# Side-chain changes in a minibinder against VirG

The target is the regulatory protein VirG from Alphaproteobacteria.

Target sequence: MPDGKHPVVAIIDDDADLRRTVADLLANNGFSPLPLPDGASFLALGPRPAVDLALIDLRLRGENGLTLAIRIRETMGIPIVMLTGRGDEMDKIIGLETGADDYMMKPFNPRELIARLRAVLRRVGHPGVLPPDRSASSIHAFGRLRLDQTRRELLDQNGTEISLTNAEYRLLEYFLRHPGRIVPRTELLTELGNDLSQYMDRTIDVLILRLRRKIEAVPSKPQHLQTRRGQGYIFVTGPAT

Starting binder: MSEEELDELEYDEQRNESLEGFAKILRLMAKTENPSEEDKKDLKKIFDMLTDDDATKEDLKKAFKMQKKLKKKIEKQNQ

All structures and outcomes here are computed, so treat them as plausible predictions that no experiment has checked.

## Candidate 1: A23H

A23H probably makes a worse binder. The binder's A23, in helix 1, rests against target E97, and with histidine there the model cannot place the binder reliably. The ring may be too large for a spot that suits a methyl group. The starting design remains the running best.

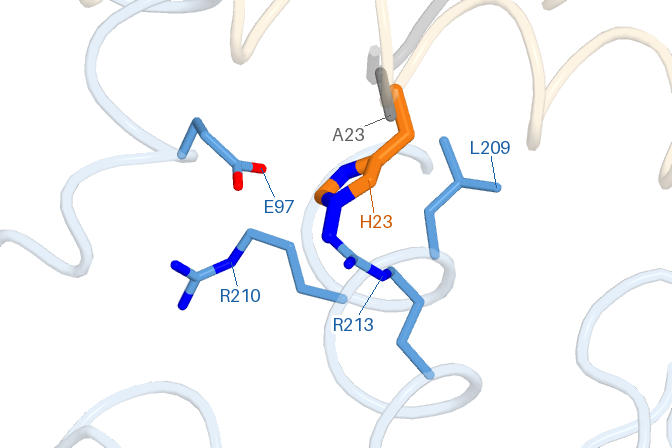
A23H with target E97, L209, R210 and R213, showing the old side chain in gray, the new one in orange and target residues in blue. Here and below, any dashes link polar atoms that lie close in one sampled model; the text counts only contacts that most of the models share.

## Candidate 2: N16D and E17Q

Introduced together, N16D and E17Q are a predicted setback for binding. Binder position 16 trades a hydrogen bond to target R212 for a salt bridge and adds a hydrogen bond to target T227, while Q17 hydrogen-bonds to target S220. Elsewhere, binder E8 loses its salt bridge to target R229 and binder D12 its hydrogen bond to T227. Those losses may outweigh the gains, and neither change is kept.

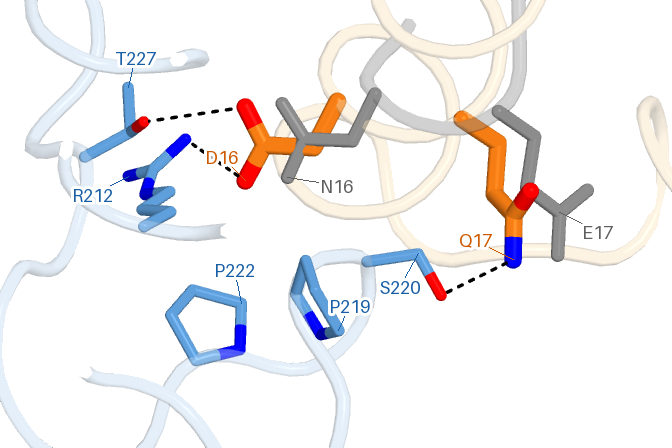
N16D and E17Q with target R212, P219, S220, P222 and T227.

## Candidate 3: E13L

E13L seems to hurt predicted binding badly. Binder E13 lies against target K221, whereas the leucine version has no dependable docked structure. Glutamate may complement the lysine's positive charge even without a salt bridge, which leucine cannot do. E13 stays.

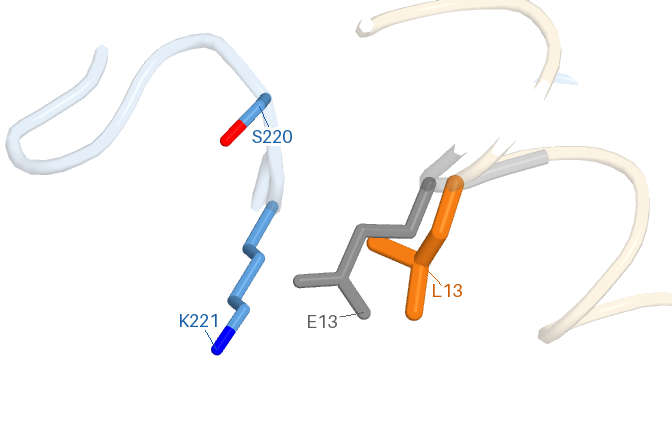
E13L beside target S220 and K221.

## Candidate 4: E20N and K44P

The E20N and K44P changes seem to hurt in the model. Binder E20 forms a salt bridge with target R213, and binder K44 with target E89. Both binder charges are removed, and the resulting complex is too uncertain to interpret. Proline, lacking a backbone NH, could also disrupt helix 2, but the effects cannot be separated. Both are dropped.

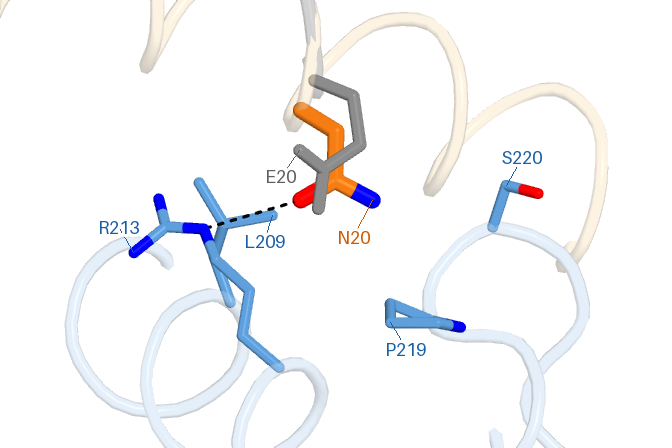
E20N with target L209, R213, P219 and S220.

## Candidate 5: E20F, F22V, K44R and D53T

Against VirG, E20F, F22V, K44R and D53T are predicted to be strongly unfavorable. No trustworthy binding arrangement emerges. The binder gives up the acids that pair with target R213 and R185, a plausible cause, since K44R preserves charge and F22 only grazes target M90 and I93. Any of the changes could contribute, though, and none is kept.

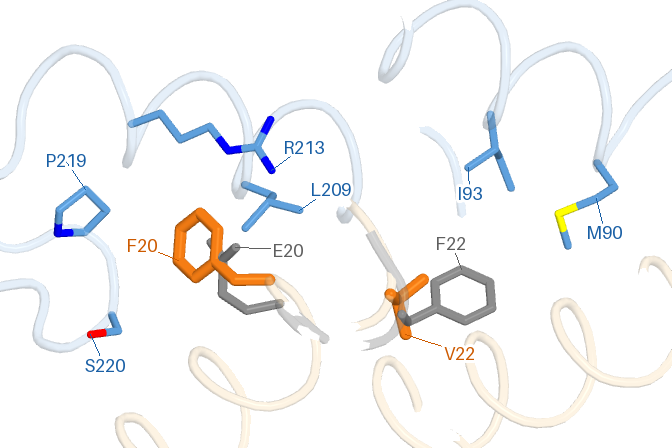
E20F and F22V with target M90, I93, L209, R213, P219 and S220.

## Candidate 6: Y11P

With Y11P, the binder's modelled hold on the target loosens. Binder Y11 lies against target R229, while proline makes no lasting contact. The binder also loses E8's salt bridge to R229 and D12's hydrogen bond to target T227, although its E17 gains a hydrogen bond to target S220. Proline probably disturbs helix 1 as well as removing the ring. Y11 stays.

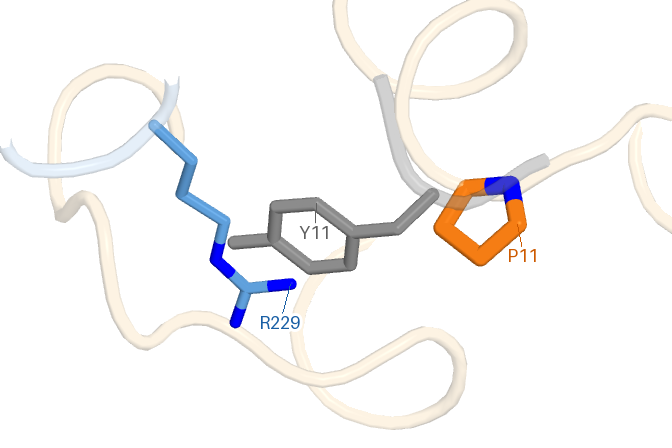
Y11P beside target R229.

## Candidate 7: D12N and N16W

D12N with N16W probably makes a better binder, according to the model. Binder N16 hydrogen-bonds to target R212 and touches S220, whereas tryptophan spreads across target L209, R212, R213, P219 and S220. Binder N12 still touches target T227 but loses the hydrogen bond.

A broad indole suits a surface made of leucine, proline and arginine side chains, so added packing is a reasonable explanation, although neither change is tested alone. Both enter the running best.

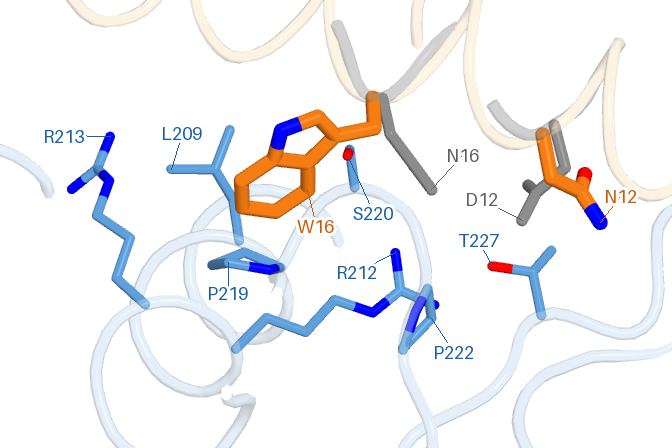
N16W and D12N with target L209, R212, R213, P219, S220, P222 and T227.

## Candidate 8: E13M, R15K, E20D and F47M

In this binder, E13M, R15K, E20D and F47M are a large setback for computed binding. K15 and D20 preserve the salt bridges to target D205 and R213. However, binder M13 loses target K221, and M47 no longer reaches target M200 and V206 as phenylalanine does. Backbone hydrogen bonds from binder A30 and T32 to target T67 and N64 also disappear. The damage may be cumulative, and the set is discarded.

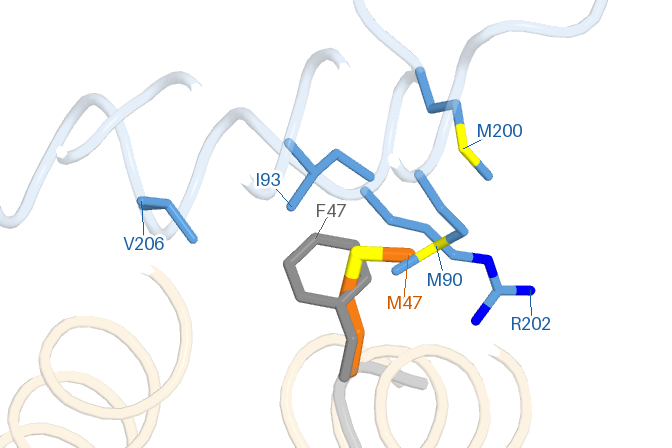
F47M with target M90, I93, M200, R202 and V206.

## Candidate 9: E8Y

E8Y appears to hurt modelled binding severely. Binder E8 both leans on target R229 and forms a salt bridge with it, and with tyrosine the binder finds no convincing placement. This suggests that the negative charge matters here and that an aromatic ring is a poor substitute. E8 stays.

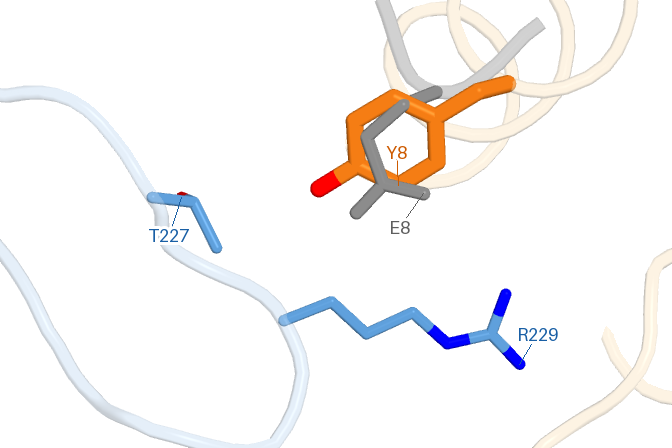
E8Y with target T227 and R229.

## Candidate 10: D48L

The D48L change seems to help predicted binding. Binder D48, in helix 2, only brushes target R202. Leucine settles against that arginine, and a backbone hydrogen bond forms between the residues. An acid might look like the natural partner, but arginine also has a hydrocarbon stretch, which leucine probably covers better. L48 joins the running best.

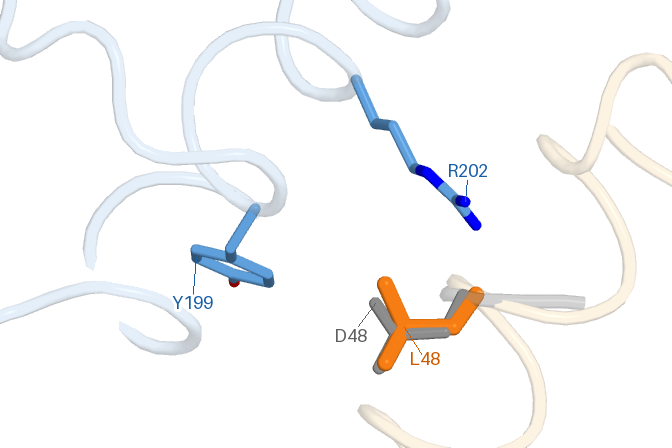
D48L with target Y199 and R202.

## Candidate 11: L43T

L43T has essentially no computed effect on binding to VirG. Binder L43 touches target M90 and I94, while the shorter threonine reaches only M90, and binder F47 loses contact with target V206. The contacts do not explain why this thinner packing is tolerated. The running best keeps L43.

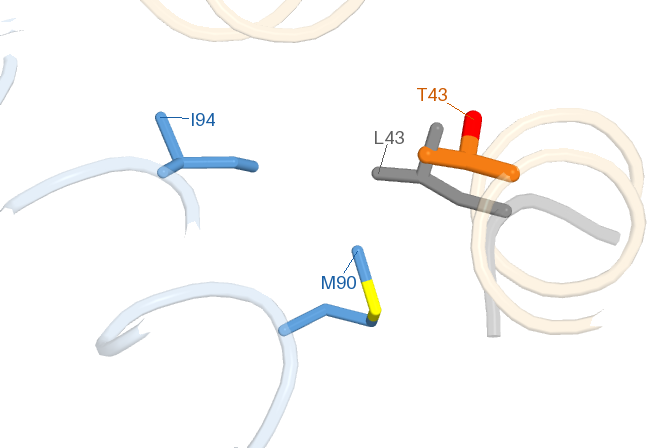
L43T with target M90 and I94.

## Candidate 12: T51Y and D53A

With T51Y and D53A, the binder's predicted hold loosens sharply. Tyrosine keeps T51's contacts with target R202 and D205 and extends to V206 and L209. In the following binder loop, alanine gives up D53's salt bridge to target R185 and its contact with G230. Binder N12, E20 and M29 also lose packing. The missing charge, displacement by the bulky ring, or both could be responsible. Neither change is kept.

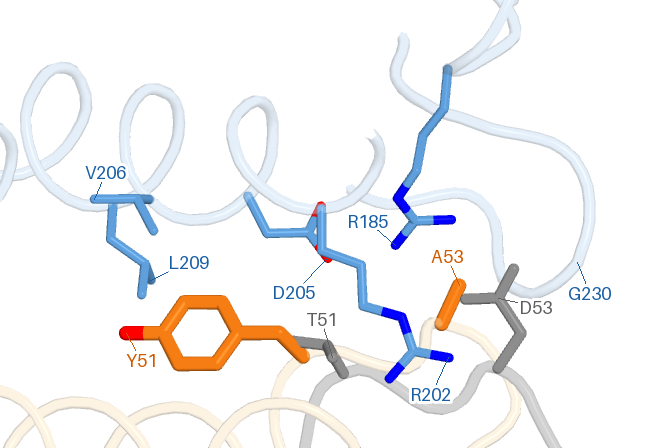
T51Y and D53A with target R185, R202, D205, V206, L209 and G230.

## Candidate 13: Q14M, R27Y, K44M and Q77E

Q14M, R27Y, K44M and Q77E together give what is expected to be a better binder. Binder R27 pairs with target E97 but sits near the like charge of target R213. Tyrosine removes that likely repulsion, still rests on E97 and hydrogen-bonds to target E74. Binder M44 gives up lysine's salt bridge to target E89 and lies against E89 and M90.

Binder positions 14 and 77 make no persistent target contact before or after. That points toward positions 27 and 44 without isolating either, and all four changes are carried forward.

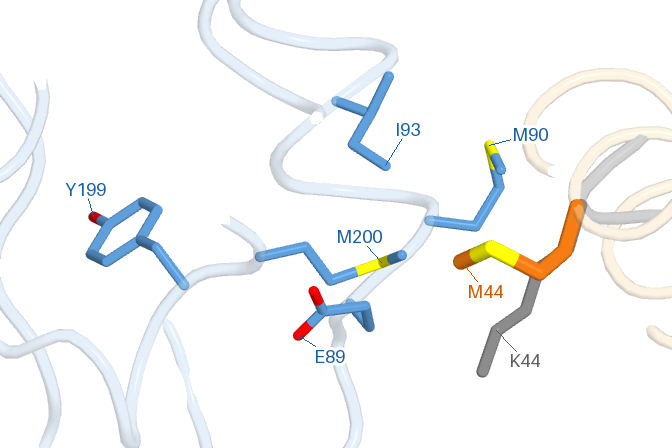
K44M with target E89, M90, I93, Y199 and M200.

## Candidate 14: F22L and A55S

Added to the running best, F22L and A55S are predicted to be neutral for binding. Binder position 22 has no stable target contact with either side chain, and loop position 55 only skims target R229 in both forms. Such peripheral sites plausibly have little influence. Neither change is adopted.

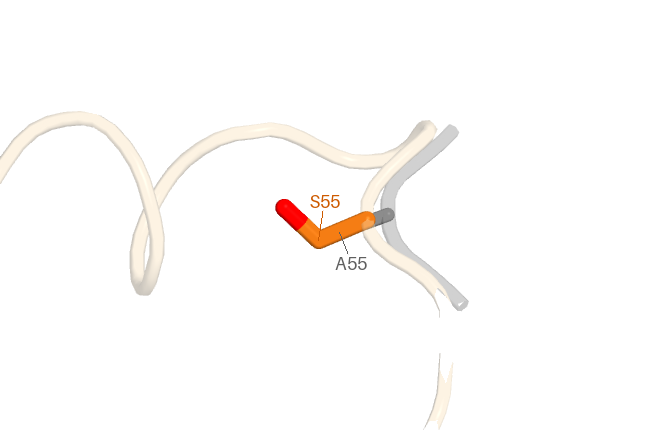
A55S, with no target residue close enough to draw.

## Candidate 15: L19V and L48F

L19V with L48F seems to hurt computed binding greatly. Binder L19 makes only glancing contact with target D205 and L209, while L48 sits against target R202. The altered binder cannot be docked with confidence. Valine is less favorable in a helix, and a rigid phenyl ring may fit R202 poorly, but either explanation is tentative. Both leucines stay.

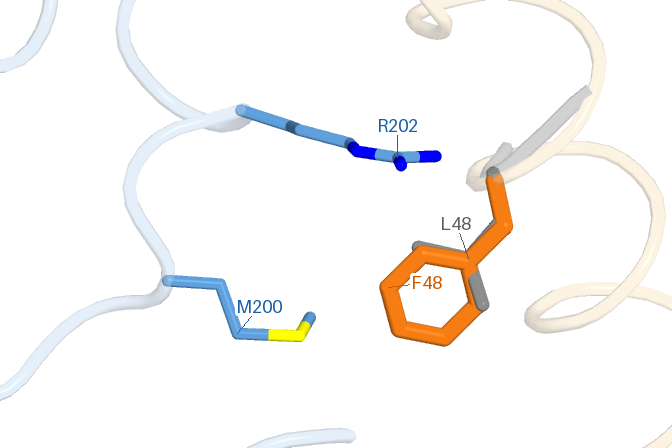
L48F with target M200 and R202.

## Candidate 16: E4K and D7K

The E4K and D7K changes seem to do nothing in the model. Both positions lie early in binder helix 1 and have no lasting contact with VirG as acids or as lysines, which probably explains why reversing their charges is tolerated. The running best is unchanged.

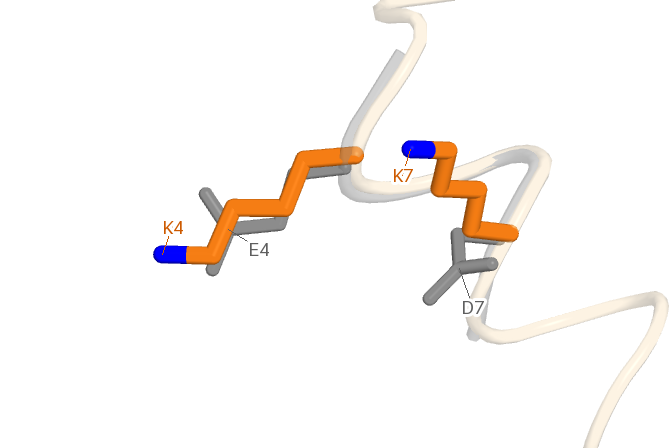
E4K and D7K, with no target residue near enough to show.

## Candidate 17: L19F

L19F has no appreciable predicted effect against VirG. Where binder L19 hardly reaches target D205 and L209, phenylalanine presses against both and against V206. There seems to be room for a ring, but the contacts do not show why the extra packing brings no benefit. L19 stays.

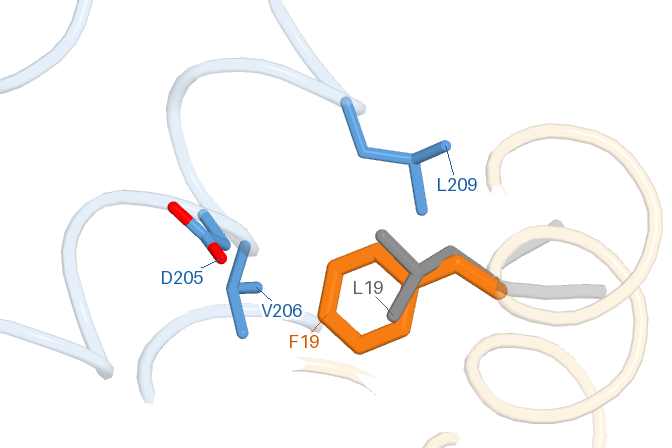
L19F with target D205, V206 and L209.

## Candidate 18: N78R

With N78R, the binder's modelled hold is about the same. Position 78, in binder helix 3, does not engage the target with either side chain. Elsewhere, binder K31 gains a salt bridge to target E74 and binder E33 meets target T67, with no evident benefit. The change is not kept.

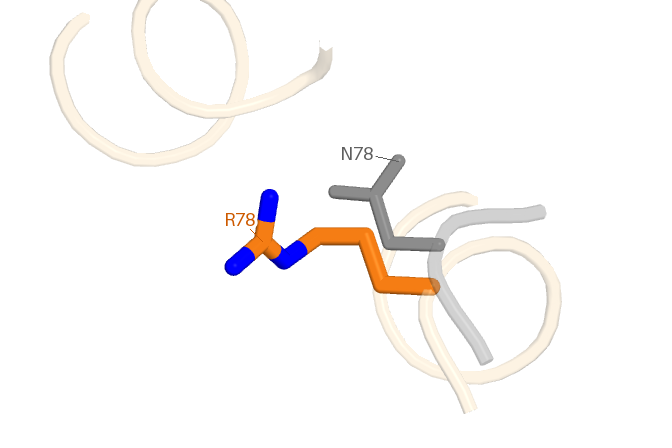
N78R, with no target residue within drawing range.

## What the predictions favor against VirG

The overall best is candidate 13, which carries D12N, Q14M, N16W, R27Y, K44M, D48L and Q77E. It is predicted to be a far better binder than the starting design, and its interface is modelled with confidence.

Final binder: MSEEELDELEYNEMRWESLEGFAKILYLMAKTENPSEEDKKDLMKIFLMLTDDDATKEDLKKAFKMQKKLKKKIEKENQ

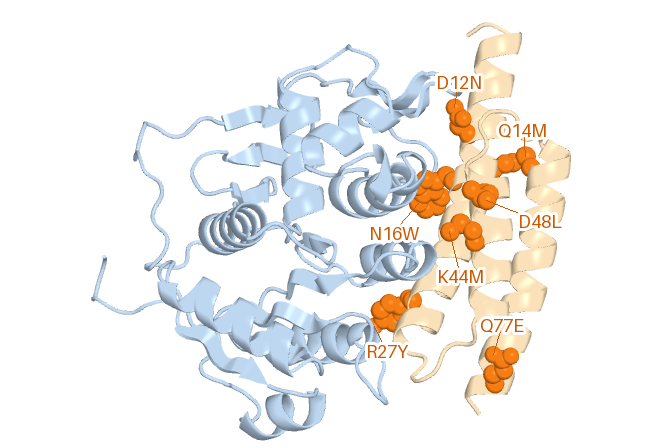
The whole final complex, with the target in pale blue, the binder in pale orange and side chains that differ from the start as orange spheres.

The predictions favor large side chains that pack against VirG's charged surface. The improved designs place tryptophan at binder position 16 over target L209, R212 and P219, and leucine at 48 against target R202. They also put tyrosine at 27 by target E74 and E97, and methionine at 44 by target E89 and M90. Only the benefit of L48 is shown in isolation. Hydrophobic binder residues L26, M29, L43 and F47 cover the target's M90, I93 and I94 patch, although position 43 tolerates threonine.

The model also favors keeping the binder acids that engage basic target residues. Single changes support E8 against target R229 and E13 against target K221. The case for E20 against target R213 and D53 against target R185 rests on combined changes.

The things to avoid are removing those acids, putting histidine in place of the small A23, and placing proline in the interface helices. Changes at peripheral binder positions 4, 7, 22, 55 and 78 can leave predicted binding much as it is, and L19F shows that extra contact alone need not improve it.